Scientist: How does an antibody grip a helical surface where small nonpolar patches lie among arginines and acidic side chains? That is the problem at this site on methylenetetrahydrofolate reductase from Alicyclobacillus herbarius.

The target is: MLHFDKAIDRLRRKLDAGADFVMTQPMFDSRMFERIARATEAFGVPVSVGVMPLTSARNAQFLHNDVPGIRIPEHVQERMNAAPPEAAADDEGLRIAEALTAEALLHFNGIYLITPFLRYELTIQLTEFIRAAEGARRRA

The starting Fv, numbered sequentially along each chain, is: VH: QVQLVESGGGLVKPGGSLRLSCAASGFIFLLYEMTWIRQAPGQGLEWVSYISGLSSKIYYADSVKGRFTISRDNAKNSLFLQMNSLRVEDTAVYYCARLDIFYSLDVWGQGTTVTVSS VL: DIQMTQSPSSLSASVGDRVTITCRASQSFSSYLNWYQQKPGKAPKLLIYAAKSLQSGVPSRFSGSGSGTDFTLTISSLQPEDFATYYCQQEGSYARLTFGQGTRLEIK

Colleague: Every structure and outcome here is a computed view of the interface, not a laboratory measurement. At the start, heavy I28, L30 and L31 cover a patch around target F129, A133 and A136. Heavy E33 and light E91 pair with target R95, while CDR-H3 and CDR-L1 meet the helix bearing target H75 and R79.

Scientist: What does E to D at position 33 do in heavy CDR1?

Colleague: Predicted binding is much weaker. The glutamate forms a salt bridge with target R95, and with aspartate the complex cannot be placed reliably. The charge is the same, so the shorter reach may be responsible.

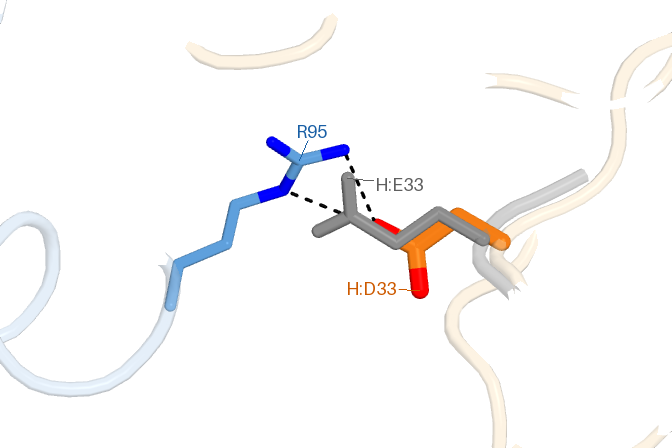
Heavy E to D at position 33 beside target R95, with the old side chain gray, the new one orange and the target blue. Dashes in these pictures mark polar contacts in a single prediction; the description keeps to bonds found in a majority of the models.

Scientist: And D to N at position 100, in heavy CDR3?

Colleague: This variant is a better predicted binder and becomes the running best. Neither residue touches the target consistently, so contacts don't explain why removing the charge helps.

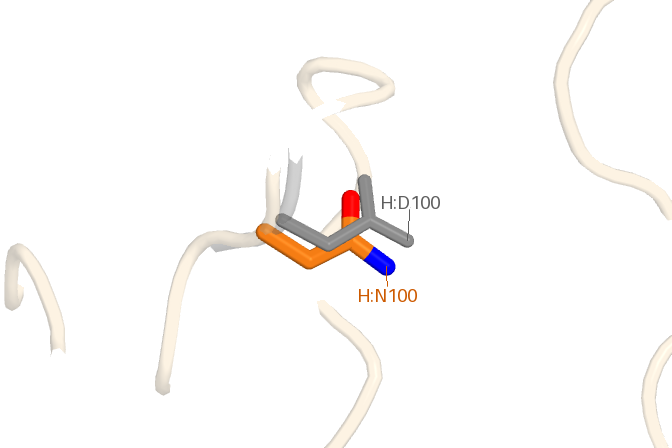
Heavy D to N at position 100, with no target residue near enough to draw.

Scientist: With that carried forward, what about heavy E to I at position 33?

Colleague: Predicted binding is reduced. Isoleucine still rests against target R95 but cannot form the salt bridge. Together with the aspartate variant, this suggests that both charge and length matter.

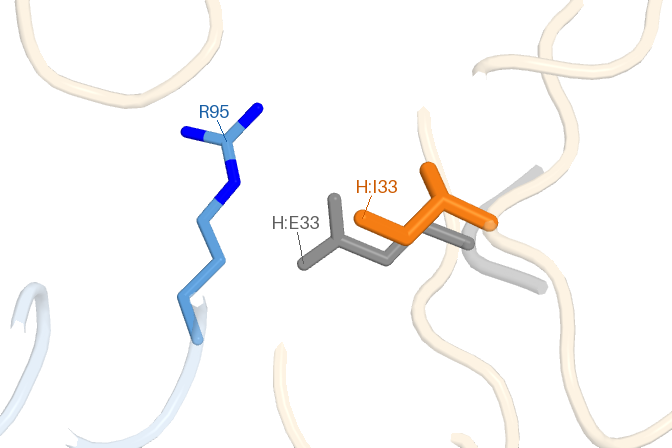
Heavy E to I at position 33, beside target R95.

Scientist: How does Y to L at position 103 fare in heavy CDR3?

Colleague: Predicted binding is improved, and the edit joins the running best. Tyrosine hydrogen-bonds to target R79 and E92 and lies against R79 and R95, whereas leucine keeps only the packing against R79. Perhaps those hydrogen bonds don't repay the cost of taking polar groups out of water.

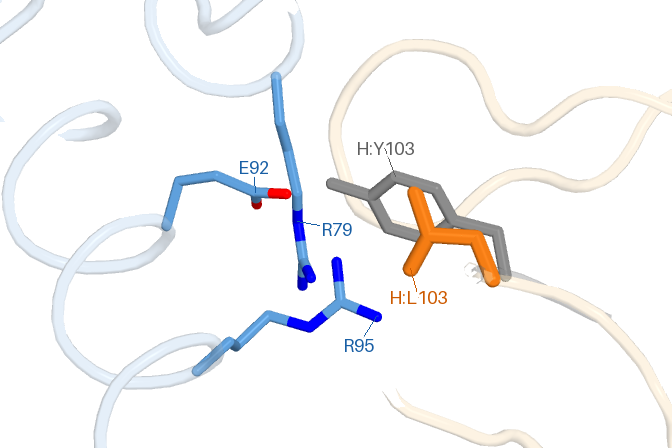
Heavy Y to L at position 103, with target R79, E92 and R95.

Scientist: What about S to R at position 56, in heavy CDR2?

Colleague: Predicted binding is essentially unchanged, so the running best stands. Serine has no stable contact, while arginine forms salt bridges with target E98 and E128 and touches Q125. Heavy Y50 loses a hydrogen bond to target R95, which may offset the gain.

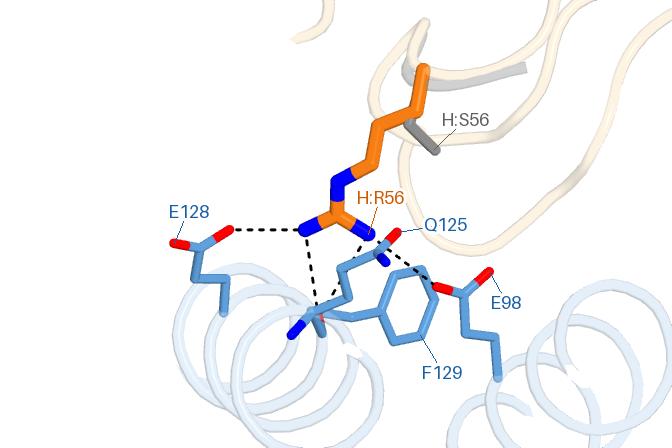
Heavy S to R at position 56, with target E98, Q125, E128 and F129.

Scientist: And S to Y at position 93, in light CDR3?

Colleague: Predicted binding stays about level, and serine remains. Both residues touch target P84, so the ring finds no new partner. An added contact between heavy L54 and target A132 brings no evident benefit.

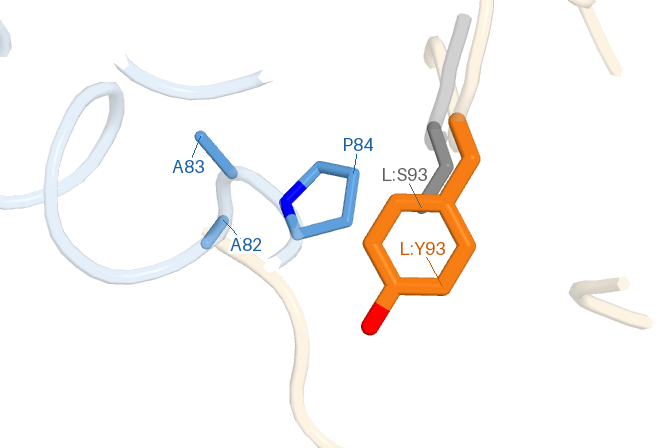
Light S to Y at position 93, near target A82, A83 and P84.

Scientist: What happens with F to D at position 102, in heavy CDR3?

Colleague: It is a comparable predicted binder, and the edit isn't kept. Phenylalanine lies against target R31 and H75, while aspartate makes no lasting contact. That ring seems to contribute less than its contacts suggest.

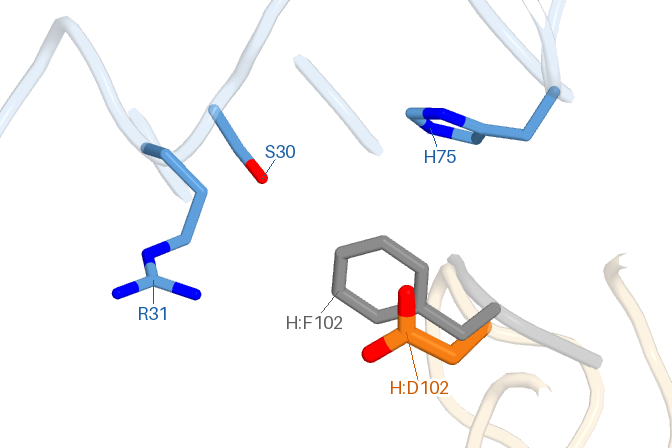
Heavy F to D at position 102, near target S30, R31 and H75.

Scientist: Suppose a variant combines heavy L to F at position 30, heavy Y to R at position 59 and light S to A at position 93?

Colleague: That is a poorer predicted binder. Heavy F30 keeps leucine's contacts with target A132, A133 and A136 and adds F129. Heavy position 59 has no steady partner either way, and light A93 lets go of target P84. Light Y94 gains contact with target E92 and R95, but light Y32 loses its hydrogen bond to the target H75 backbone. No single edit can be blamed.

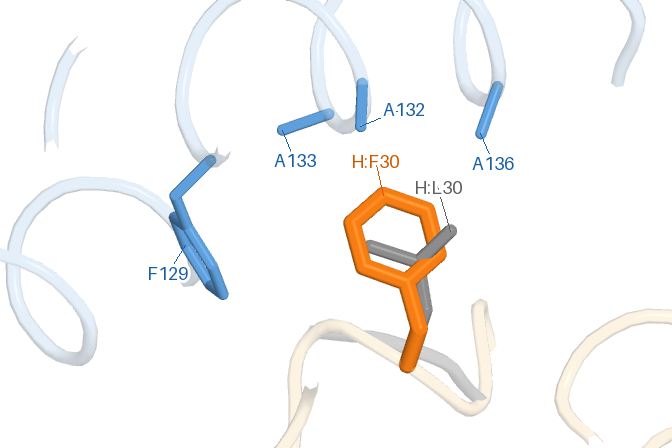
Heavy L to F at position 30, with target F129, A132, A133 and A136.

Scientist: What about Y to L at position 32, in heavy CDR1?

Colleague: Predicted binding is weaker. Tyrosine only grazes target E103, leucine has no steady contact, and the hydrogen bond from heavy Y50 to target R95 disappears. The ring may help shape the loop, since its direct contact explains little.

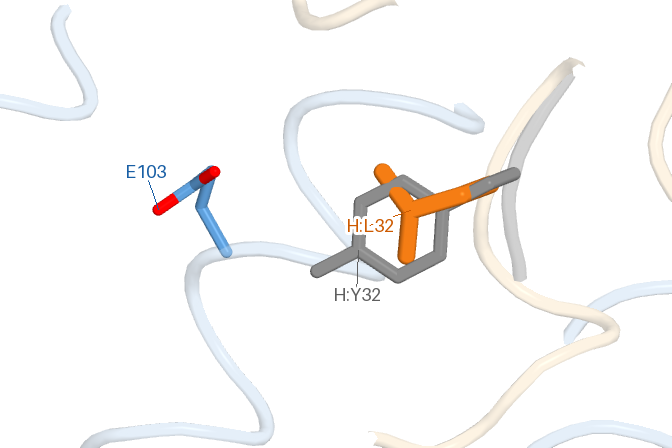
Heavy Y to L at position 32, near target E103.

Scientist: And F to W at position 29, in light CDR1?

Colleague: Predicted binding is about the same, so phenylalanine stays. Either ring sits against target A82, and the larger one reaches nothing more.

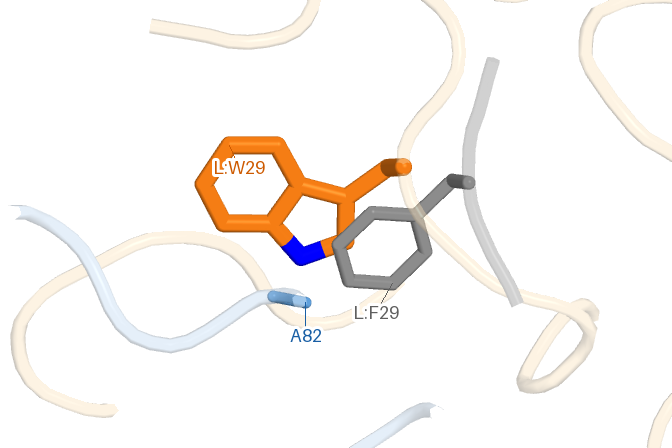
Light F to W at position 29, beside target A82.

Scientist: In the same light loop, what does Y to W at position 32 do?

Colleague: It reduces predicted binding. Tyrosine lies against target H75 and R79 and hydrogen-bonds to the H75 backbone. Tryptophan retains only R79, possibly because its bulk fits poorly against this helix.

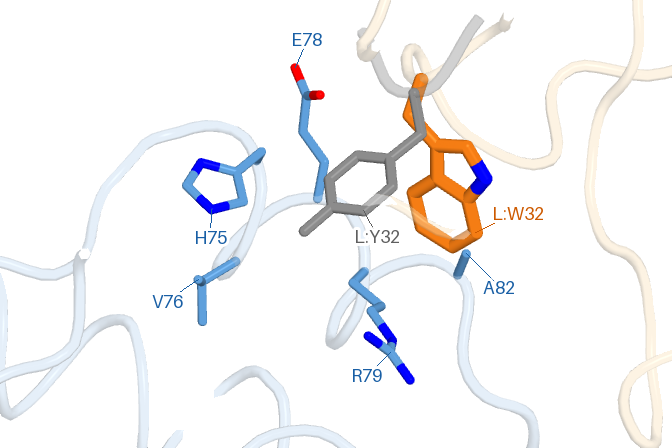
Light Y to W at position 32, with target H75, E78 and R79.

Scientist: How about heavy L to N at position 30?

Colleague: The variant is a poorer predicted binder. Asparagine trades leucine's packing on target A132, A133 and A136 for a hydrogen bond to the A132 backbone. Light Y94 gains contact with target D91 and R95, while heavy Y50 loses its bond to that arginine. The alanine methyl groups probably favor a nonpolar cover.

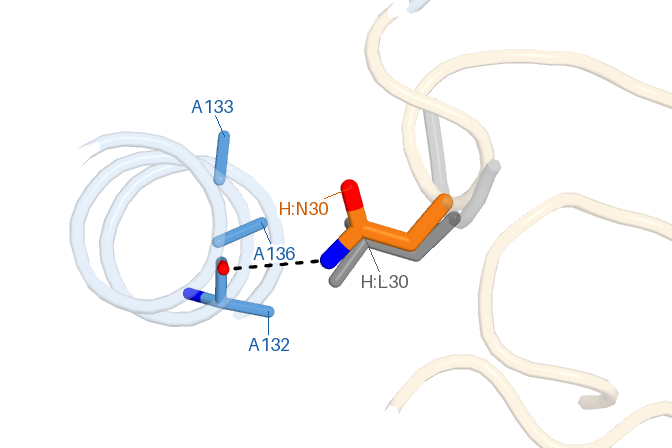
Heavy L to N at position 30, with target A132, A133 and A136.

Scientist: What if heavy CDR1 takes I to V at position 28, L to I at position 31 and Y to E at position 32?

Colleague: Predicted binding is greatly reduced. Beforehand, heavy I28 meets target A136 and R137, heavy L31 meets target A102, F129 and A133, and heavy Y32 brushes target E103. Afterward there is no dependable arrangement to inspect. The new glutamate might repel target E103, but the edits' effects can't be separated.

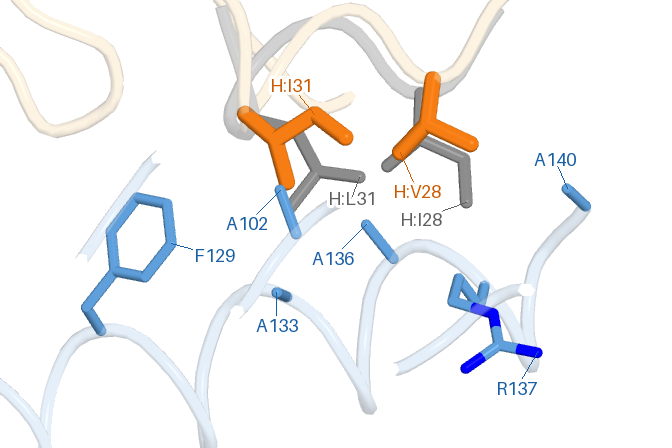
Heavy L to I at position 31 and I to V at position 28, with target A102, F129, A133, A136 and R137.

Scientist: And on the light chain, S to Q at position 31, Y to D at position 32 and A to K at position 95?

Colleague: Together they give weaker predicted binding. Light Q31 touches target E78 without serine's hydrogen bonds, and light D32 scarcely reaches target H75 and R79, where tyrosine packs. Light A95 only skims target R95, whereas lysine pairs with target D91 but presses its positive charge close to R95. Heavy Y50 also loses its bond to that arginine. Any of these changes could contribute.

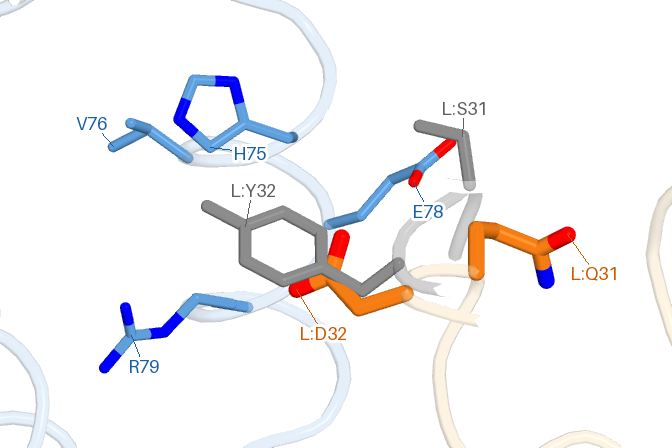
Light Y to D at position 32 and S to Q at position 31, with target H75, E78 and R79.

Scientist: What about heavy L to V at position 31, heavy S to R at position 56 and light Y to L at position 32?

Colleague: Predicted binding is much stronger, and this becomes the running best. Heavy V31 keeps leucine's contacts with target A102, F129 and A133. Heavy R56 again pairs with target E98 and E128 and touches Q125, now also hydrogen-bonding to its backbone. Light L32 packs against target H75 and R79 without tyrosine's hydrogen bond, and light S31 loses its side-chain bond to target E78. The arginine alone makes little difference, so the gain presumably needs at least one of the other edits.

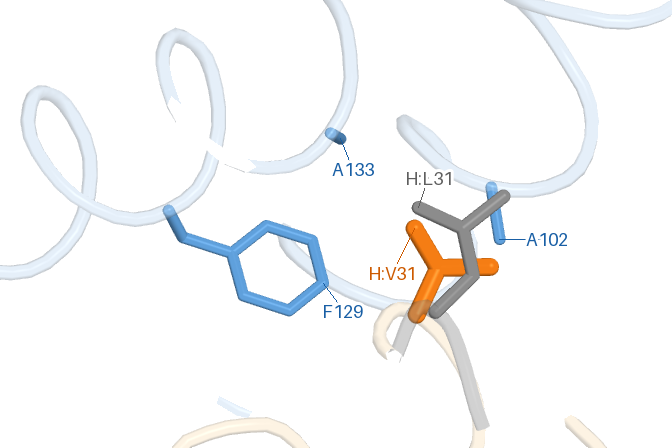
Heavy L to V at position 31, with target A102, F129 and A133.

Scientist: Which design is best overall?

Colleague: That one, a far better predicted binder than the start, with a confidently modelled interface. It carries heavy V31, R56, N100 and L103, plus light L32.

Its sequence is: VH: QVQLVESGGGLVKPGGSLRLSCAASGFIFLVYEMTWIRQAPGQGLEWVSYISGLSRKIYYADSVKGRFTISRDNAKNSLFLQMNSLRVEDTAVYYCARLNIFLSLDVWGQGTTVTVSS VL: DIQMTQSPSSLSASVGDRVTITCRASQSFSSLLNWYQQKPGKAPKLLIYAAKSLQSGVPSRFSGSGSGTDFTLTISSLQPEDFATYYCQQEGSYARLTFGQGTRLEIK

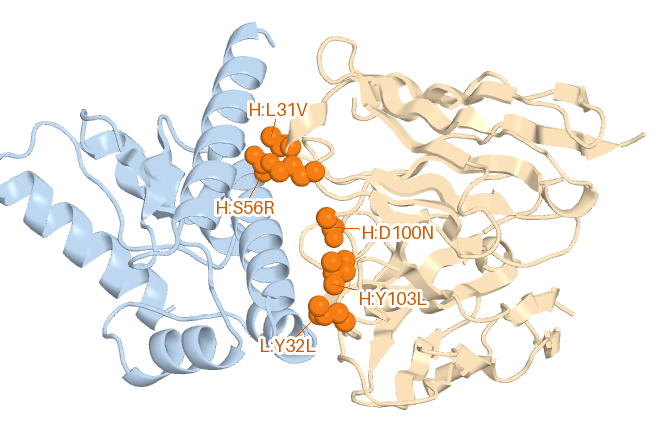
The final complex, with the target pale blue, the binder pale orange and side chains that differ from the start as orange spheres.

Scientist: So what does this target want from a binder?

Colleague: The predictions favor aliphatic side chains at heavy 28, 30 and 31 over the target's alanine-rich patch, and leucines at heavy 103 and light 32 against target R79. They favor long, complementary charges nearby: heavy E33 for target R95 and, in the final combination, heavy R56 for target E98 and E128. Heavy K57 and light E91 also form salt bridges, though no variant tests them. At heavy 100, asparagine is preferred to aspartate.

They argue against shortening or neutralizing heavy E33, putting asparagine at heavy 30, removing the heavy Y32 ring, or placing tryptophan at light 32. Extra bulk at light 29 or 93 gains nothing evident, and a new hydrogen bond or salt bridge is no guarantee of stronger predicted binding.